The binding site on this HNH domain-containing protein poses a problem of mixed chemistry. Its helices and adjoining loop place acidic and basic side chains among tyrosines, asparagines and aliphatic groups. A binder has to cover the nonpolar surface while leaving the polar and charged groups either paired or open to water.

Target sequence: MRKNNQKYRESGGYRSWLNSNKDKIQKYHDAKLMHRTHNITDEEWKKCKEYFNNSCAYCGLHIDDHYRKIRGINKKIDLHKEHVDHSGANDITNCIPSCLNCNSQKWVFELEDWYNVSNENYTYERLNKIYKWLRKVSSC

The binder is a 113-residue nanobody (VHH), which starts as: QVQLVESGGGLVQPGRSLRLSCAASGYTSVLYPYAWYRQAPGKQRELVASIFFNGRTEYADSVKGRFTISRDNGKNTVYLQMNSLKPEDTAVYYCNVGADDYWGQGTQVTVSS

Predicted structure:
Amino acid sequence: MRKNNQKYRESGGYRSWLNSNKDKIQKYHDAKLMHRTHNITDEEWKKCKEYFNNSCAYCGLHIDDHYRKIRGINKKIDLHKEHVDHSGANDITNCIPSCLNCNSQKWVFELEDWYNVSNENYTYERLNKIYKWLRKVSSC
Amino acid sequence: QVQLVESGGGLVQPGRSLRLSCAASGYTSVLYPYAWYRQAPGKQRELVASIFFNGRTEYADSVKGRFTISRDNGKNTVYLQMNSLKPEDTAVYYCNVGADDYWGQGTQVTVSS
Repeated sequence: MRKNNQKYRESGGYRSWLNSNKDKIQKYHDAKLMHRTHNITDEEWKKCKEYFNNSCAYCGLHIDDHYRKIRGINKKIDLHKEHVDHSGANDITNCIPSCLNCNSQKWVFELEDWYNVSNENYTYERLNKIYKWLRKVSSC
Repeated sequence: QVQLVESGGGLVQPGRSLRLSCAASGYTSVLYPYAWYRQAPGKQRELVASIFFNGRTEYADSVKGRFTISRDNGKNTVYLQMNSLKPEDTAVYYCNVGADDYWGQGTQVTVSS
């Protein structure tokens, strides 16, 4: 039986339960976020990175040169699973590899509004490679 | 499958104009960039003009101010207006949808006295 909210329909009892169970509520939200990231399998992600030569699709930074500074120490990290369309699918059909810097700079902008001749990393060839990948994975 | 048909080429005198058309049929062509390329004899194919999904346009330096790319989304057709043509513009012109390797037969443009 589902127990979350239906058990305590009176406002006093329900609100007390919510306050006492914030950790459980946070765990449910974290699991939903983890399930969204599971929409891309490890195999799909590996193939995605390989298509882009294990490099940022926007700037070409190779994964071996990709670091995040944590408490003053540079640690190698994976490329980000970039959502090309911020509002789009949470699976491989909307995913390319991106470095931390490009991912942060693109943020929620539309691709062609951000990735164009005003962007120092932009080339027509790189943009076309992104579109080729997205078309390839969307045709499955 | 996307099919691209170029037309509008011909023989013209220097300083004249031509308008090329690229009719696209098939799927979702308006979601990707369109581009015009050209290839002169003995040279590599070069990008001439692009029009993007958001409407932005880009041009090779050699054609800026003379050529204009445009799109009619209702007809899935992309145009290249070529003004002030020079002998150096002589080439076979191809259109391409940016994400595809599909190329038509092209349309010949010859600029000669």

Numbering runs sequentially along each chain and follows no antibody scheme. All structures and binding effects here are computed predictions, not experimental observations. Each mutant is made from the best design so far, the incumbent, and compared with it.

## Mutant 1: Y32L

Y32L replaces a CDR1 tyrosine with leucine. The starting design cannot be placed reliably on the target, so the tyrosine's contacts are unknown. On evaluation, this mutant is predicted to bind more weakly than the incumbent and is dropped. Its placement is also uncertain, leaving open whether the lost ring or hydroxyl matters.

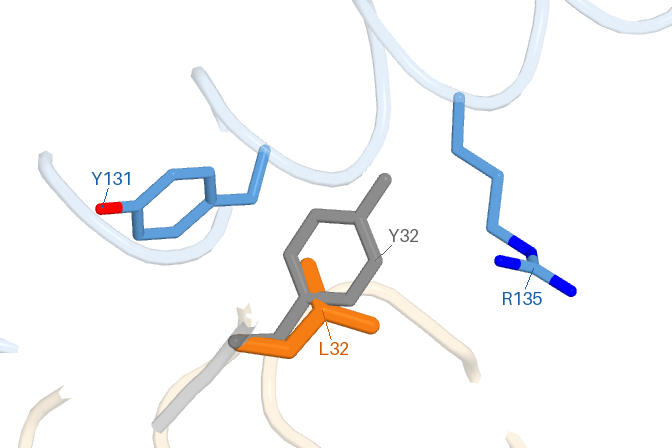
Y32L is shown near target Y131 and R135, with the old side chain in gray, the new one in orange and target residues in blue. Only one of the repeated predictions is pictured each time, with dashes for its possible hydrogen bonds; a bond that most other predictions lack is treated as absent in the text.

## Mutant 2: G98D

G98D adds a carboxylate at a CDR3 glycine with no established partners. Swapping it in is expected to make the nanobody a weaker binder, so glycine stays. Aspartate brings charge and restricts the backbone, but no dependable complex emerges to show whether either is responsible.

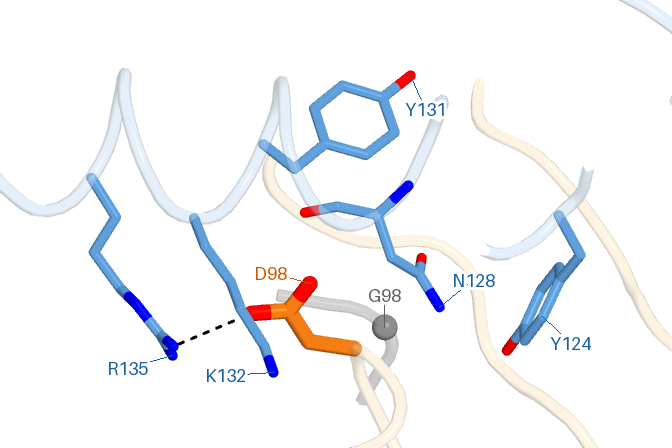
G98D is shown with target Y124, N128, Y131, K132 and R135.

## Mutant 3: F52W

F52W enlarges an aromatic residue in CDR2 whose contacts are likewise undefined. Introduced into the starting design, it is a predicted setback for binding and is not kept. The binding geometry remains unresolved, so crowding by the larger indole is only a possibility.

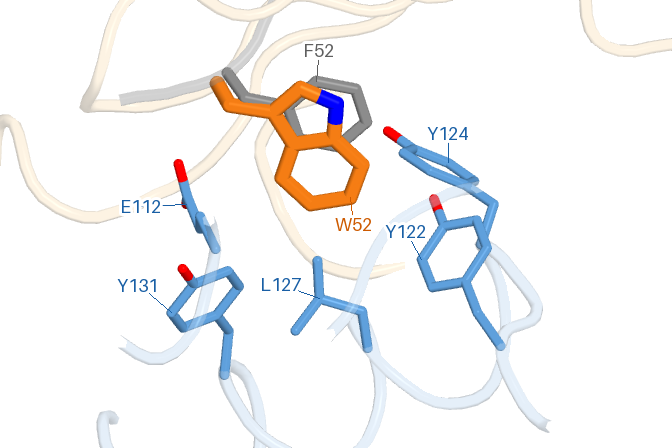
F52W is shown with target E112, Y122, Y124, L127 and Y131.

## Mutant 4: A99Y

A99Y puts a phenol ring on a CDR3 alanine that has no assignable contacts. In the computational screen, it is predicted to weaken binding, and the starting design stands. The position may have little room for a large side chain, although this complex is too uncertain to show it.

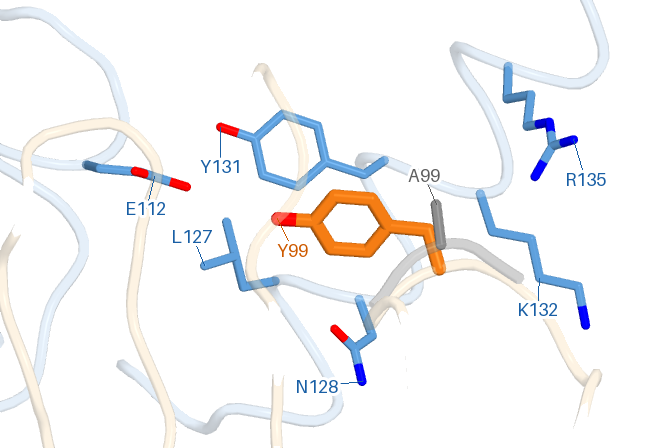
A99Y is shown with target E112, L127, N128, Y131, K132 and R135.

## Mutant 5: F52L

F52L exchanges the CDR2 phenylalanine, still without known partners, for a branched aliphatic residue. With this mutation, predicted binding improves, and the mutant becomes the incumbent.

The nanobody now takes a well-defined position, with L52 against target E112, N116 and L127. Since leucine does better than phenylalanine and tryptophan does worse, this spot probably suits a moderately sized hydrophobic group more than a broad, rigid ring.

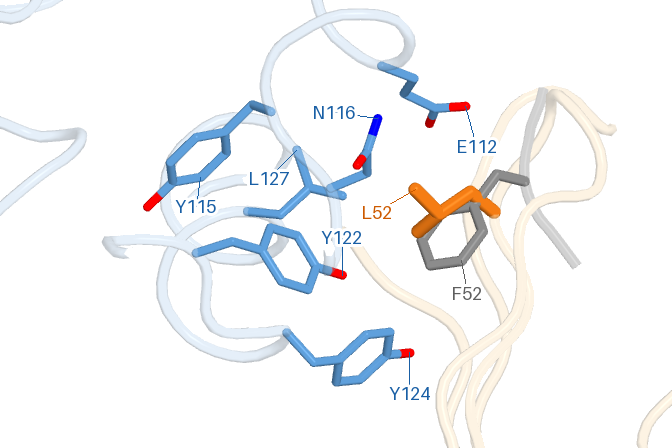
F52L is shown with target E112, Y115, N116, Y122, Y124 and L127.

## Mutant 6: G98A

G98A adds a methyl group to the CDR3 glycine, which in the incumbent only grazes target Y124 and N128. Taken alone, this change is expected to give tighter binding, and it is carried forward with F52L.

A98 rests against target N128, while binder P33 loses its packing with target Y124. The methyl may fill a small gap or steady the loop without the charge and bulk of aspartate, though G98D was assessed in a different background.

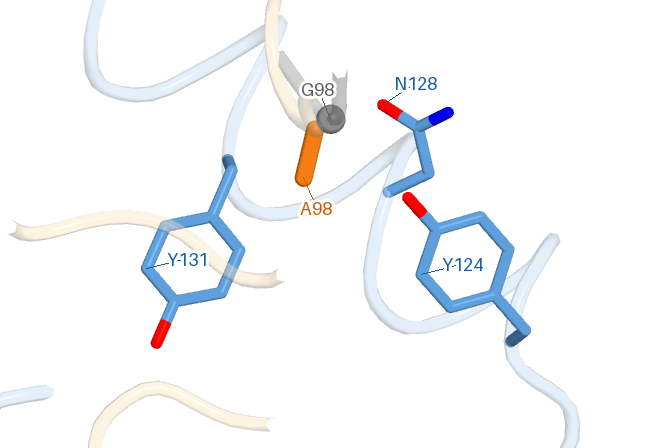
G98A is shown with target Y124, N128 and Y131.

## Mutant 7: Y27I

Y27I removes a CDR1 phenol that lies against target R135 and hydrogen-bonds to it. The evaluated mutant is predicted to bind about as strongly as the incumbent, which is retained.

I27 keeps the packing but not the hydrogen bond. Elsewhere, binder A98 gains contact with target Y131, and binder D101 with target K132. Either the lost bond contributes little or these gains offset it.

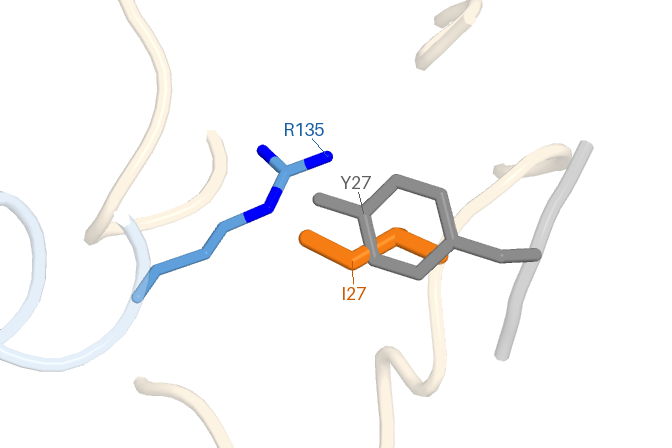
Y27I is shown beside target R135.

## Mutant 8: Y27W

Y27W substitutes an indole for the same tyrosine, with its packing and hydrogen bond to target R135. The swap is expected to leave the nanobody a roughly equal binder, so Y27 stays. W27 also touches R135 without bonding to it. Together with Y27I, this suggests that various large side chains serve here and that the hydroxyl is dispensable.

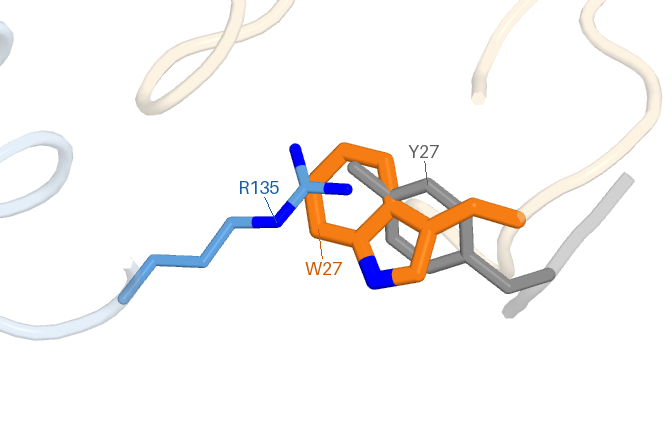
Y27W is shown beside target R135.

## Mutant 9: E58V

E58V replaces a CDR2 glutamate that leans on target V117 with a shorter, nonpolar residue. Introduced into the incumbent, it is a large setback for modelled binding and is discarded.

The nanobody no longer docks reliably. Valine might seem a natural partner for target V117, but glutamate's reach or charge may be needed. The original contact alone does not explain so large a loss.

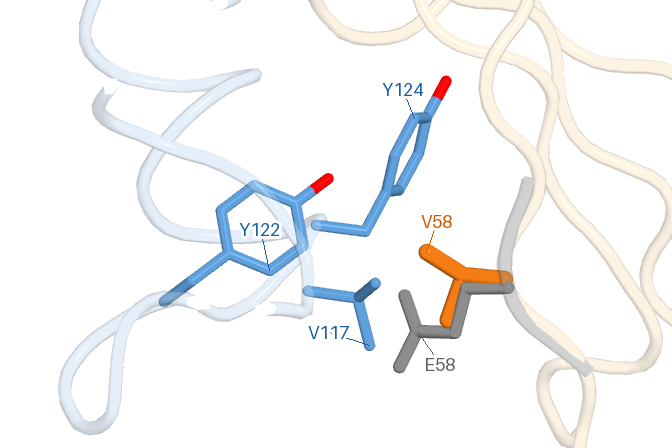
E58V, laid onto the earlier design's pose, is shown with target V117, Y122 and Y124.

## Mutant 10: N54Y

N54Y places an aromatic ring in CDR2. The original asparagine sits against target E112, its side chain hydrogen-bonds to the E112 backbone and to target D113, and its own backbone bonds to E112. The screen predicts that the mutation greatly weakens binding, and N54 is kept.

The mutant has no well-defined binding mode. Tyrosine is probably too bulky to reproduce the close polar network of the small amide.

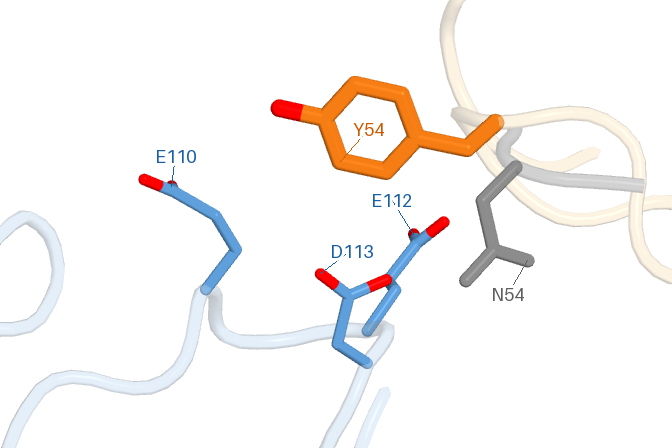
N54Y is shown with target E110, E112 and D113.

## Mutant 11: N54D

N54D turns the amide that bonds with target E112 and D113 into a carboxylate of nearly the same shape. Here predicted binding suffers, though less than with tyrosine, and the incumbent stands.

D54 loses the hydrogen bonds and brings negative charge close to target D113. Binder P33, N96 and A98 gain contacts with target Y124, while binder A99 loses its packing with target R135. Size alone thus seems insufficient, and the position probably needs a compact hydrogen-bond donor facing these acids.

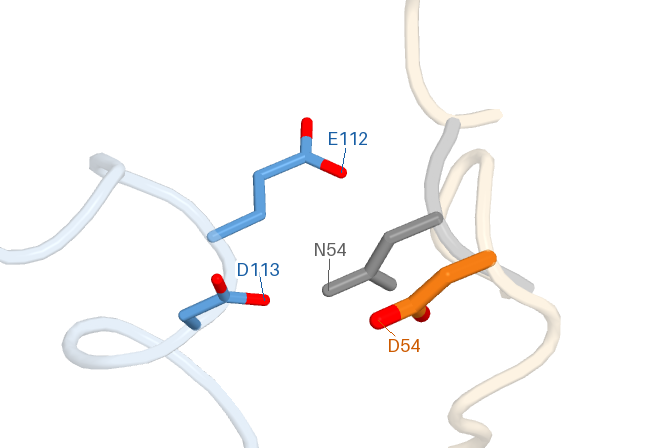
N54D is shown with target E112 and D113.

## Mutant 12: A99Q

A99Q lengthens the CDR3 alanine that nestles against target Y131 and R135 and bonds through its backbone to target N128 and R135. Taken alone, the mutation is predicted to make binding far less tight, and it is rejected.

Q99 keeps the packing and the bond to N128 but loses the backbone bond to R135. New contacts from binder N96 to target N128, and from binder A98 to target Y124 and Y131, do not compensate. A larger side chain may displace the loop, which would also fit A99Y.

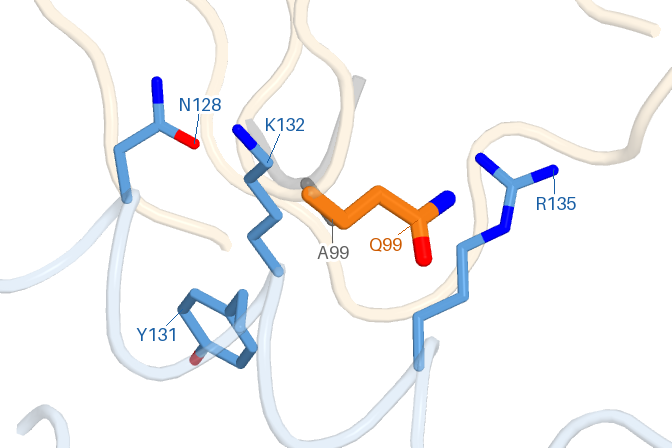
A99Q is shown with target N128, Y131, K132 and R135.

## Mutant 13: R56I

R56I trades a long, positively charged CDR2 side chain, in contact with target N116, for a compact hydrophobic one. On evaluation, this mutant is predicted to bind more strongly and becomes the incumbent, adding R56I to F52L+G98A.

I56 still touches N116, while binder N96 loses a hydrogen bond to target Y124 and binder A98 loses its packing with target N128. These contacts do not explain the gain. Isoleucine may simply give up less conformational freedom and hydration than arginine on binding.

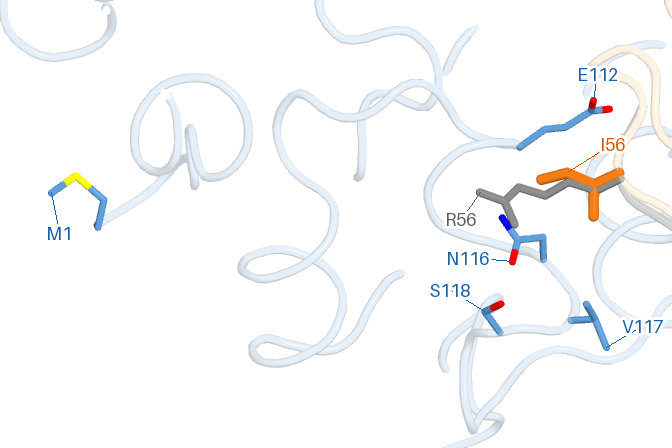
R56I is shown with target M1, E112, N116, V117 and S118.

## Mutant 14: Y34G

Y34G deletes a CDR1 side chain at a position that only brushes target Y124. Swapping in glycine is expected to leave a weaker binder, so Y34 remains. G34 makes the same marginal contact, and the interface offers no clear cause. The tyrosine may instead support the nanobody's own structure, which glycine would loosen.

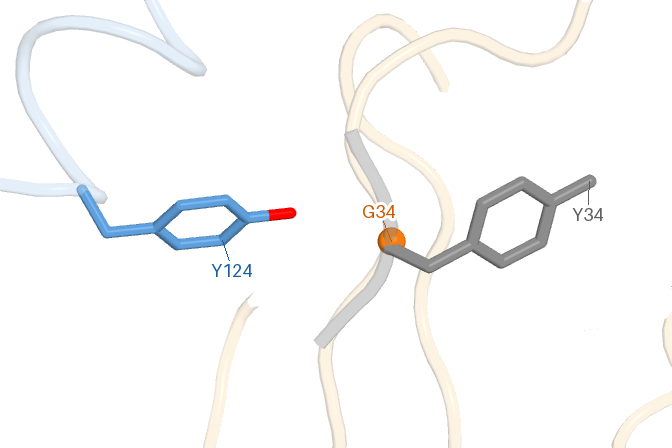
Y34G is shown beside target Y124.

## Mutant 15: D100Y

D100Y replaces the CDR3 aspartate that forms a salt bridge with target R135. Introduced into the incumbent, it is a roughly neutral change for predicted binding and is not adopted.

Y100 lies against R135, and binder N96 regains its hydrogen bond to target Y124. Ring packing and the restored bond plausibly make up for the lost charge pair.

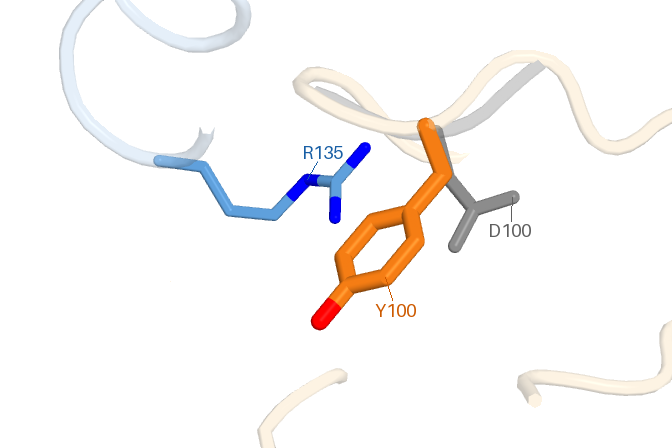
D100Y is shown beside target R135.

## What the target favors

The best design overall is F52L+G98A+R56I. It has a confidently modelled interface and is predicted to bind far better than the starting nanobody.

Final sequence: QVQLVESGGGLVQPGRSLRLSCAASGYTSVLYPYAWYRQAPGKQRELVASILFNGITEYADSVKGRFTISRDNGKNTVYLQMNSLKPEDTAVYYCNVAADDYWGQGTQVTVSS

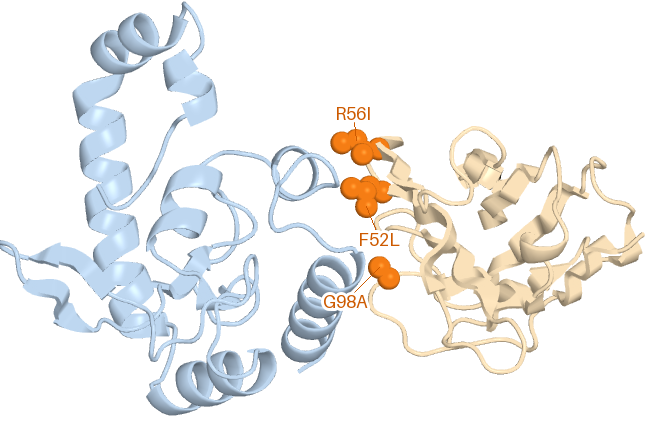
The final complex is shown with the target in pale blue, the binder in pale orange and the side chains changed by F52L+G98A+R56I as orange spheres.

The predictions favor a binder that meets the acidic part of the site with CDR2. Binder position 52 prefers a medium aliphatic side chain against target E112, N116 and L127. Position 54 prefers a small neutral amide bonded to target E112 and D113, alongside a backbone bond from binder F53 to E112. Isoleucine is favored over arginine at 56, beside target N116, and glutamate over valine at 58, beside target V117.

CDR3 meets the basic part. Alanine is preferred at binder positions 98 and 99, with the backbone of A99 bonded to target N128 and R135. Binder D100 and D101 pair with target R135 and K132, respectively, although tyrosine serves about equally at 100, as do isoleucine and tryptophan at CDR1 position 27. Between the charged regions, binder P33, A35, Y37, L47 and S50 surround target Y124, while binder Y32 and P33 cover target Y131.

The predictions argue against aromatic rings at binder position 52, bulk or negative charge at 54, aspartate at 98 and large side chains at 99. They also favor keeping binder Y32, Y34 and E58, whose modest contacts may understate their importance.